# Side-chain changes in a minibinder against yeast Aim41

The target is Altered inheritance of mitochondria protein 41, mitochondrial (Aim41), from Saccharomyces.

Target sequence: MFRQSIRPLVSNRLTFIRYNSSPAYTAAVSLLKGDLKKAMIAKDEMKKTAIRNMLSAIKNKEIALKGKSADEYSLYDMYSKLISQRKDSINEFLANKRDDLVAKEQGEMDIIKKYMDQLPVSSELDIDQNVKKLLDALKTKAGEKKVQIKEIMGEIDWKSLPTEWKTSPTAIKNSIVKQFKEIFK

Starting binder sequence: ESLMERFIREYRRRNPFVSDELMRLISGEAERTFRELLEEYGGSEKALKEAFFRYLNIRNFDYLEAQ

All structures and effects on binding here are computational predictions, not measurements.

## Helix 3 and the loop leading into it

The first design puts D62Y into helix 3 of the starting binder, which is the incumbent until a design outranks it. Against the target, D62Y is predicted to make a worse binder. D62 forms a salt bridge with target R52, and with tyrosine there the binder cannot be placed reliably. A neutral ring probably cannot stand in for the carboxylate, and the mutation is dropped.

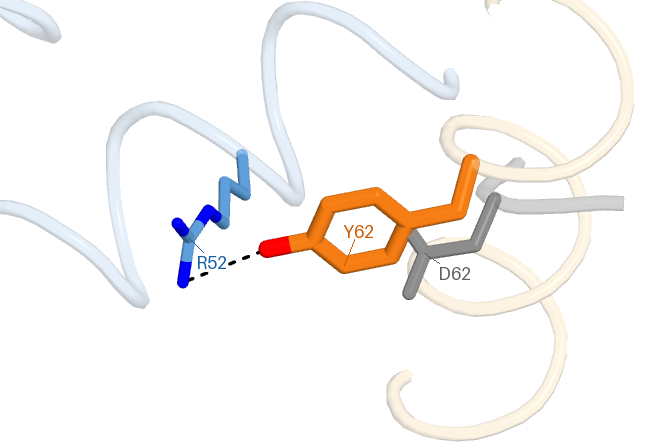
Binder mutation D62Y beside target R52, with the old side chain gray, the new one orange and target residues blue. Only one of the repeated predictions is pictured each time, with dashes for its possible hydrogen bonds; the text follows the consensus of the predictions, so the two can differ.

Adding R54V to the binder is expected to make binding much weaker. R54, also in helix 3, rests against target N53 and pairs with target E105, despite the nearby positive charge of target R86. Valine is short and uncharged, so it presumably cannot reach or attract E105. No dependable complex emerges, and R54 stays.

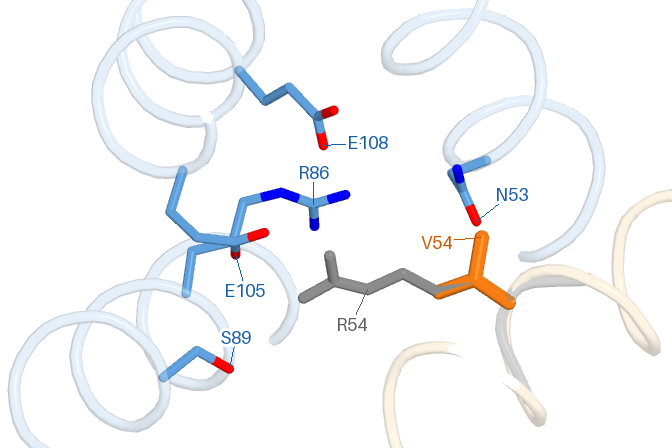
R54V laid onto the incumbent's pose, near target N53, R86 and E105.

The thing to know about N57S is that it leaves the modelled interaction about the same. This helix 3 position makes a backbone hydrogen bond with target S56 both before and after, which may explain why shortening the side chain matters little. The incumbent keeps N57.

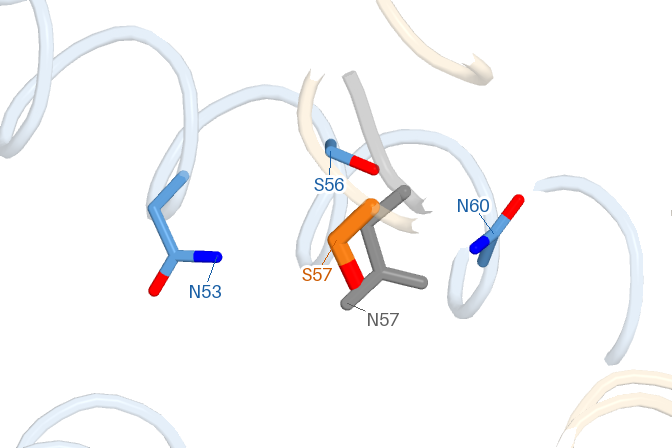
N57S with target N53, S56 and N60.

R59W makes for a worse binder in the prediction. Binder R59, in helix 3, has no persistent contact with the target, and the tryptophan variant has no well-defined placement, so the contacts do not explain the loss. R59 is retained.

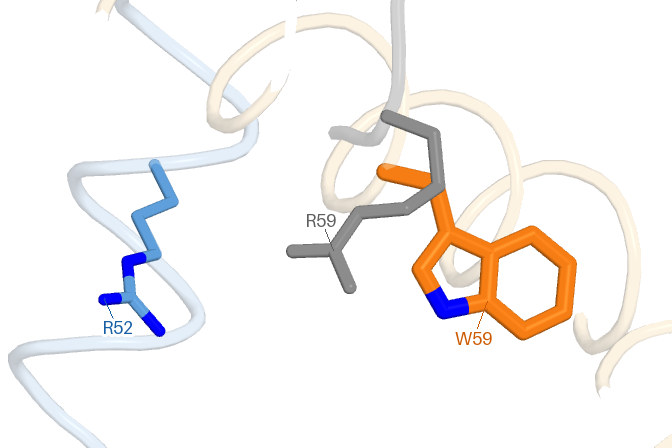
R59W with target R52.

With K46N, predicted binding is essentially no different. K46, early in helix 3, only grazes target D88. Asparagine lies against target E92, and binder A47 gains a backbone hydrogen bond with that same glutamate. New contacts need not add up to a better design, and the incumbent stands.

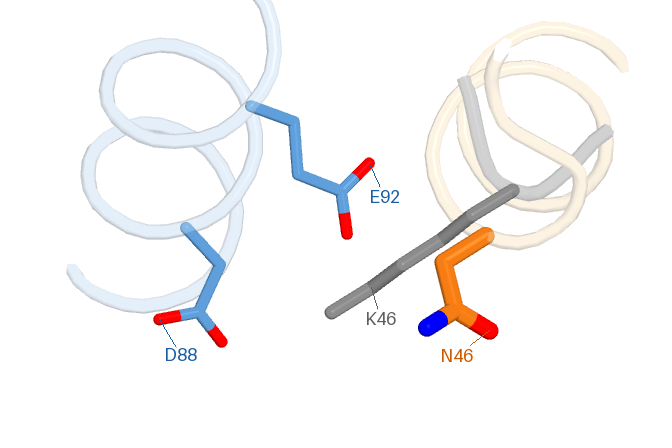
K46N with target D88 and E92.

Together, M23L and E65Q greatly weaken the computed interaction. M23, in helix 2, makes no lasting target contact, whereas E65, near the end of helix 3, forms a salt bridge with target K59. The double mutant has no reliable binding position. Neutralizing E65 is the more obvious suspect, but neither mutation is tested alone, and both are dropped.

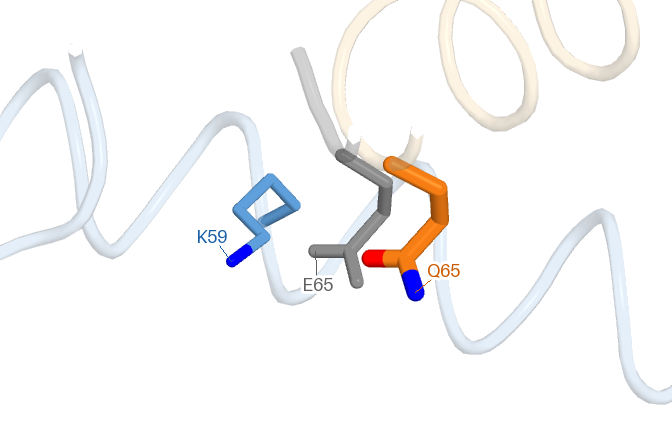
E65Q with target K59.

The pair S44N and D62E makes for a worse predicted binder. S44, in the loop before helix 3, touches and hydrogen-bonds to target E92, while D62 pairs with target R52. Both replacements are longer and could upset the geometry of these polar contacts, even though glutamate keeps the charge. The resulting complex is uncertain, the effects cannot be separated, and neither mutation is kept.

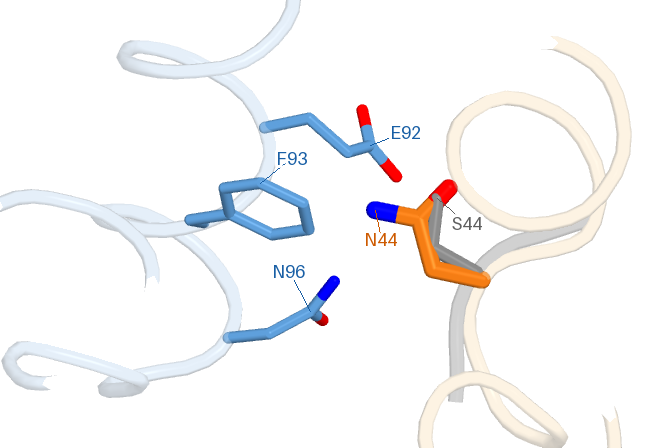
S44N overlaid on the incumbent's pose, near target E92, F93 and N96.

Putting R54N into the binder is expected to make binding far weaker. Unlike valine, asparagine offers side-chain hydrogen bonds, yet it too leaves the binder without a credible placement. Polarity alone apparently cannot replace arginine's long reach and its salt bridge to target E105. The incumbent remains.

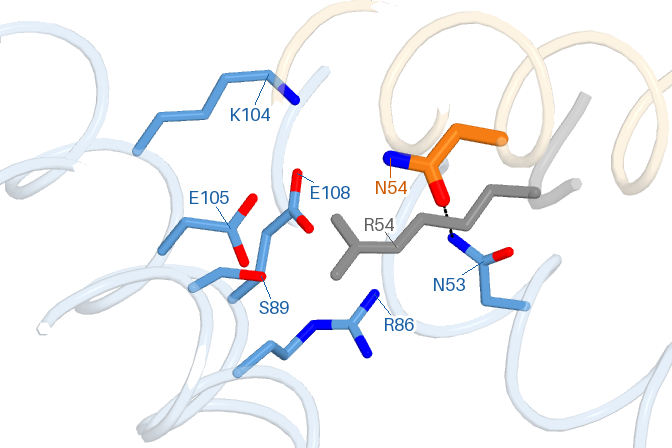
R54N with target N53, R86, K104 and E105.

R54T sharply weakens the modelled interaction. Threonine is branched like valine and adds a hydroxyl, but is probably too short to reproduce the contacts with target N53 and E105. Its bound arrangement is unresolved, and it is set aside.

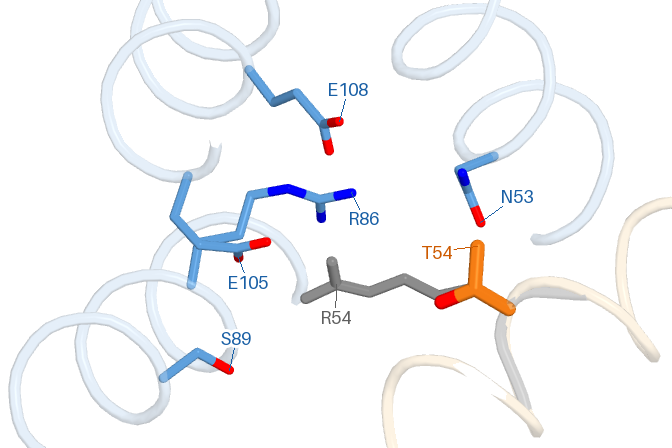
R54T laid onto the incumbent's pose, with target N53, R86 and E105.

Against the target, R54Q with N57Q is predicted to make a much worse binder. The design removes the charge that pairs with target E105 and lengthens the residue hydrogen-bonded to target S56, and no trustworthy complex results. The single mutations at 54 suggest that R54Q could be enough to cause this, although N57Q may contribute. Neither goes forward.

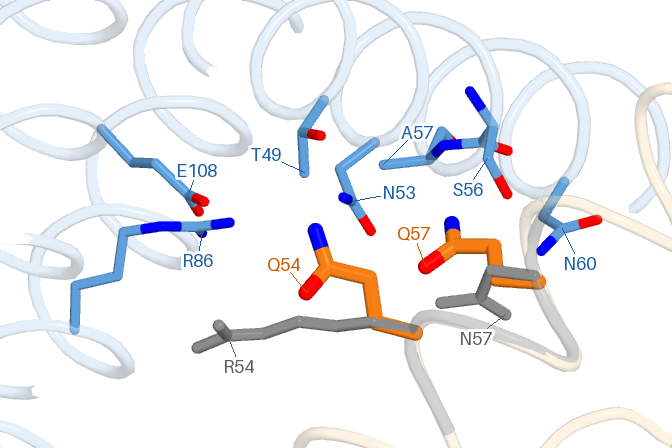
R54Q and N57Q overlaid on the incumbent's pose, near target N53, S56, N60 and R86.

Adding L64N should, by the calculation, make binding weaker. L64, toward the end of helix 3, lies against target K59 and I63. The carbon chain of a lysine can join an isoleucine in offering a nonpolar surface, which plausibly suits leucine better than a small amide. The variant is not placed with confidence, and L64 stays.

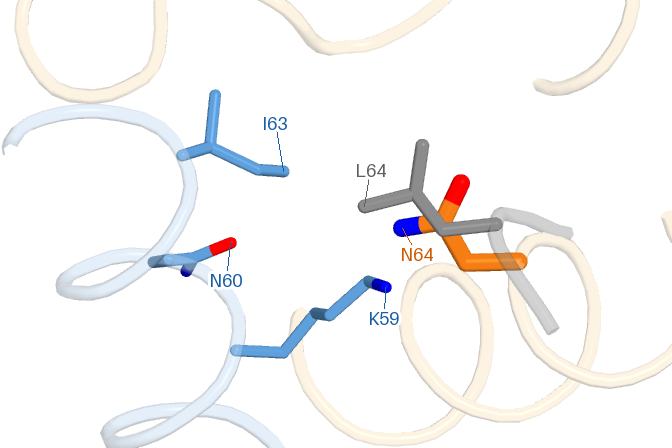
L64N with target K59, N60 and I63.

The thing to know about R54H with I58Q is that the pair greatly weakens the predicted interaction. Histidine is shorter than arginine and mostly neutral, so it is probably a poor partner for target E105. One helical turn away, I58 nestles against target R52 and N53, and glutamine makes that nonpolar side chain polar. With no clear bound structure and no separate test of either mutation, the loss cannot be apportioned. Both are discarded.

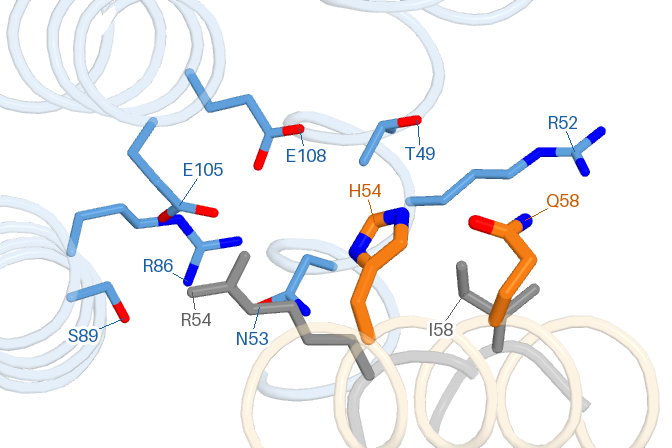
R54H and I58Q with target R52, N53, R86 and E105.

R54M makes for a far worse binder in the model. Methionine is long and flexible, so it could in principle mimic arginine's packing against target N53, but it has no charge to offer target E105. It too yields no reliable complex, suggesting that a long side chain is not sufficient here. The incumbent keeps its arginine.

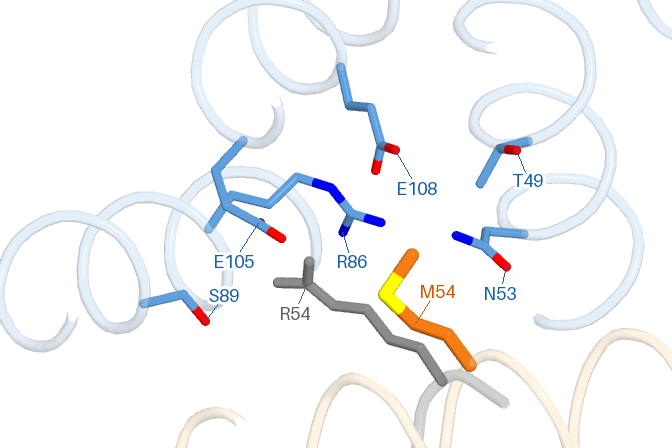
R54M with target N53, R86 and E105.

Back in the loop, S44D is expected to make binding much weaker. Serine hydrogen-bonds to target E92, whereas aspartate would bring a negative charge up to that carboxylate and has no hydrogen to donate. Repulsion is a reasonable inference, though the variant's position is too uncertain to show it. S44 is retained.

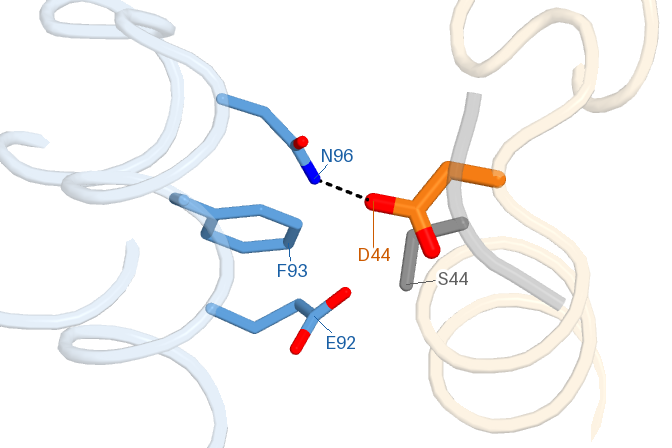
S44D with target E92, F93 and N96.

## The loop after helix 1

F17H strengthens the predicted interaction with the target. F17 lies across target I63, A64 and K66, while histidine rests on I63 alone. A smaller, more polar ring may be easier to accommodate here, but the reduced packing does not itself explain the gain. This design becomes the incumbent.

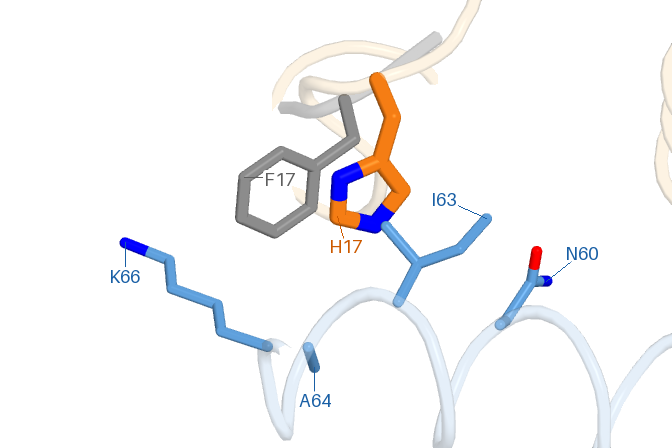
F17H with target N60, I63, A64 and K66.

On that background, N15Y makes for a far better predicted binder. N15 only brushes target N60, whereas tyrosine settles against it, and the broad ring plausibly gives the loop a firmer seat. The binder also shifts: its N57 loses the backbone hydrogen bond with target S56, and its R14 approaches the like charge of target K81. Neither change looks helpful, so the benefit may come from the new packing or from the altered fit as a whole. The incumbent now carries N15Y and F17H.

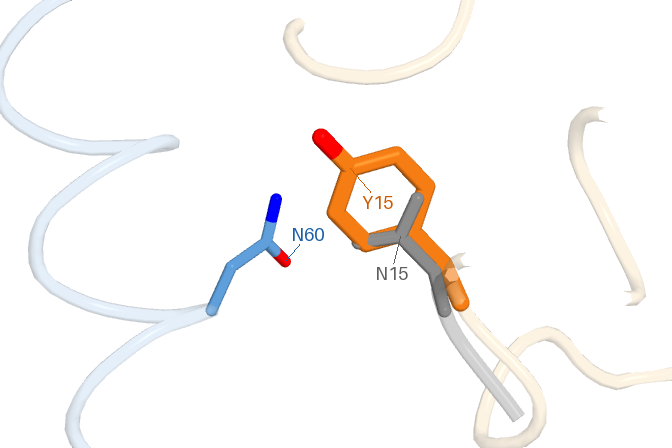
N15Y with target N60.

## Helix 2 and the start of helix 3

Adding E40D and A47I is expected to make binding tighter. In the incumbent, E40 of helix 2 makes a backbone hydrogen bond with target R98 and sits near the like charge of target D100. The shorter aspartate forms a salt bridge with R98 and lies against target L101. In helix 3, A47 touches target F93, while the larger isoleucine meets target S89 and E92.

Neighboring binder residues adjust too. Y41 gives up its packing against target L101 and gains a hydrogen bond to target E105, K46 forms a salt bridge with target D88, E50 meets target Q85, and S44 loses its hydrogen bond to target E92. Better charge pairing and fuller packing may both help, but neither mutation can be credited alone. Both enter the incumbent.

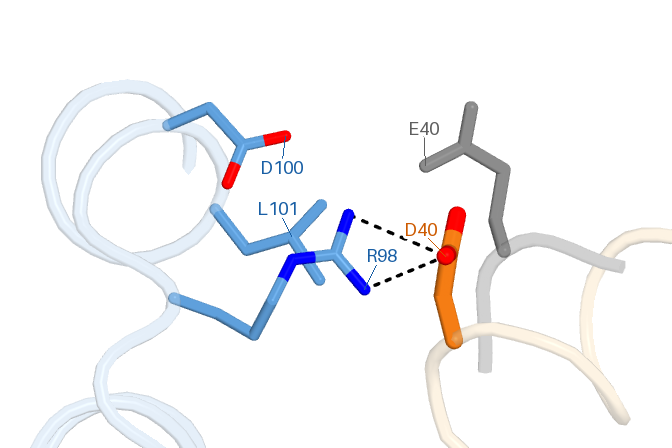
E40D with target R98, D100 and L101.

The thing to know about L22F is that it leaves the computed interaction about where it was. Neither leucine nor phenylalanine at this helix 2 position keeps in contact with the target, so the extra aromatic surface presumably has nothing to add to the interface. L22 stays.

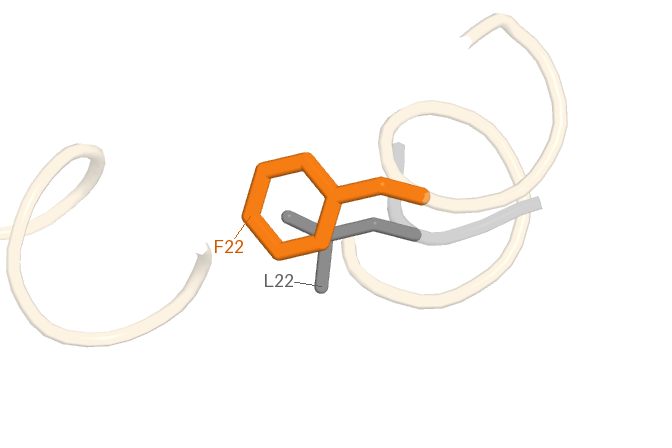
L22F, with no target residue close enough to be drawn.

## The whole interface

The best design overall carries N15Y, F17H, E40D and A47I. It is predicted to be a far better binder than the starting sequence, and its interface is modelled with confidence.

Final binder sequence: ESLMERFIREYRRRYPHVSDELMRLISGEAERTFRELLEDYGGSEKILKEAFFRYLNIRNFDYLEAQ

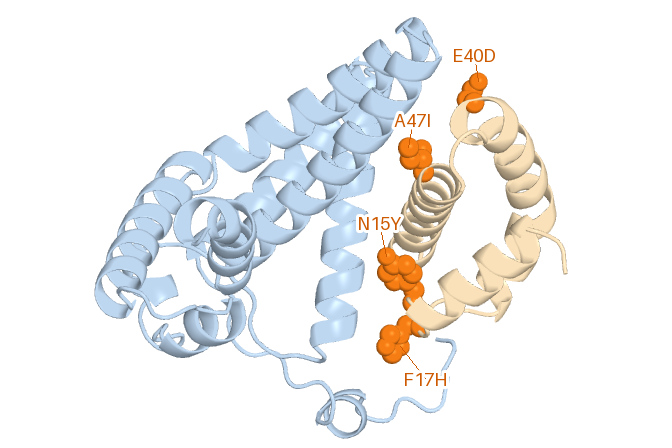
The final complex, with the target pale blue, the binder pale orange and side chains that differ from the start shown as orange spheres.

Along helix 3, the predictions favor charged side chains that complement the target, interleaved with nonpolar ones. The clearest preference is for arginine at 54, paired with target E105, since every design that replaces it fares far worse. Aspartate at 62 pairs with target R52, and lysine at 46 with target D88. Binder I58, F61 and L64 supply packing along the target helix from R52 to K59, although of these only L64 is tested on its own.

In the loop after helix 1, the predictions favor tyrosine at 15 against target N60 and histidine at 17 against target I63. At the other end of the interface, they favor aspartate at 40, facing target R98, in combination with isoleucine at 47 against target S89 and E92.

The predictions argue against short or neutral side chains at 54, tyrosine at 62, a small polar residue at 64, tryptophan at 59 and a negative charge at 44 beside target E92. The pairs M23L with E65Q and S44N with D62E are also disfavored, while N57S, K46N and L22F offer no predicted advantage in the backgrounds where they are tried.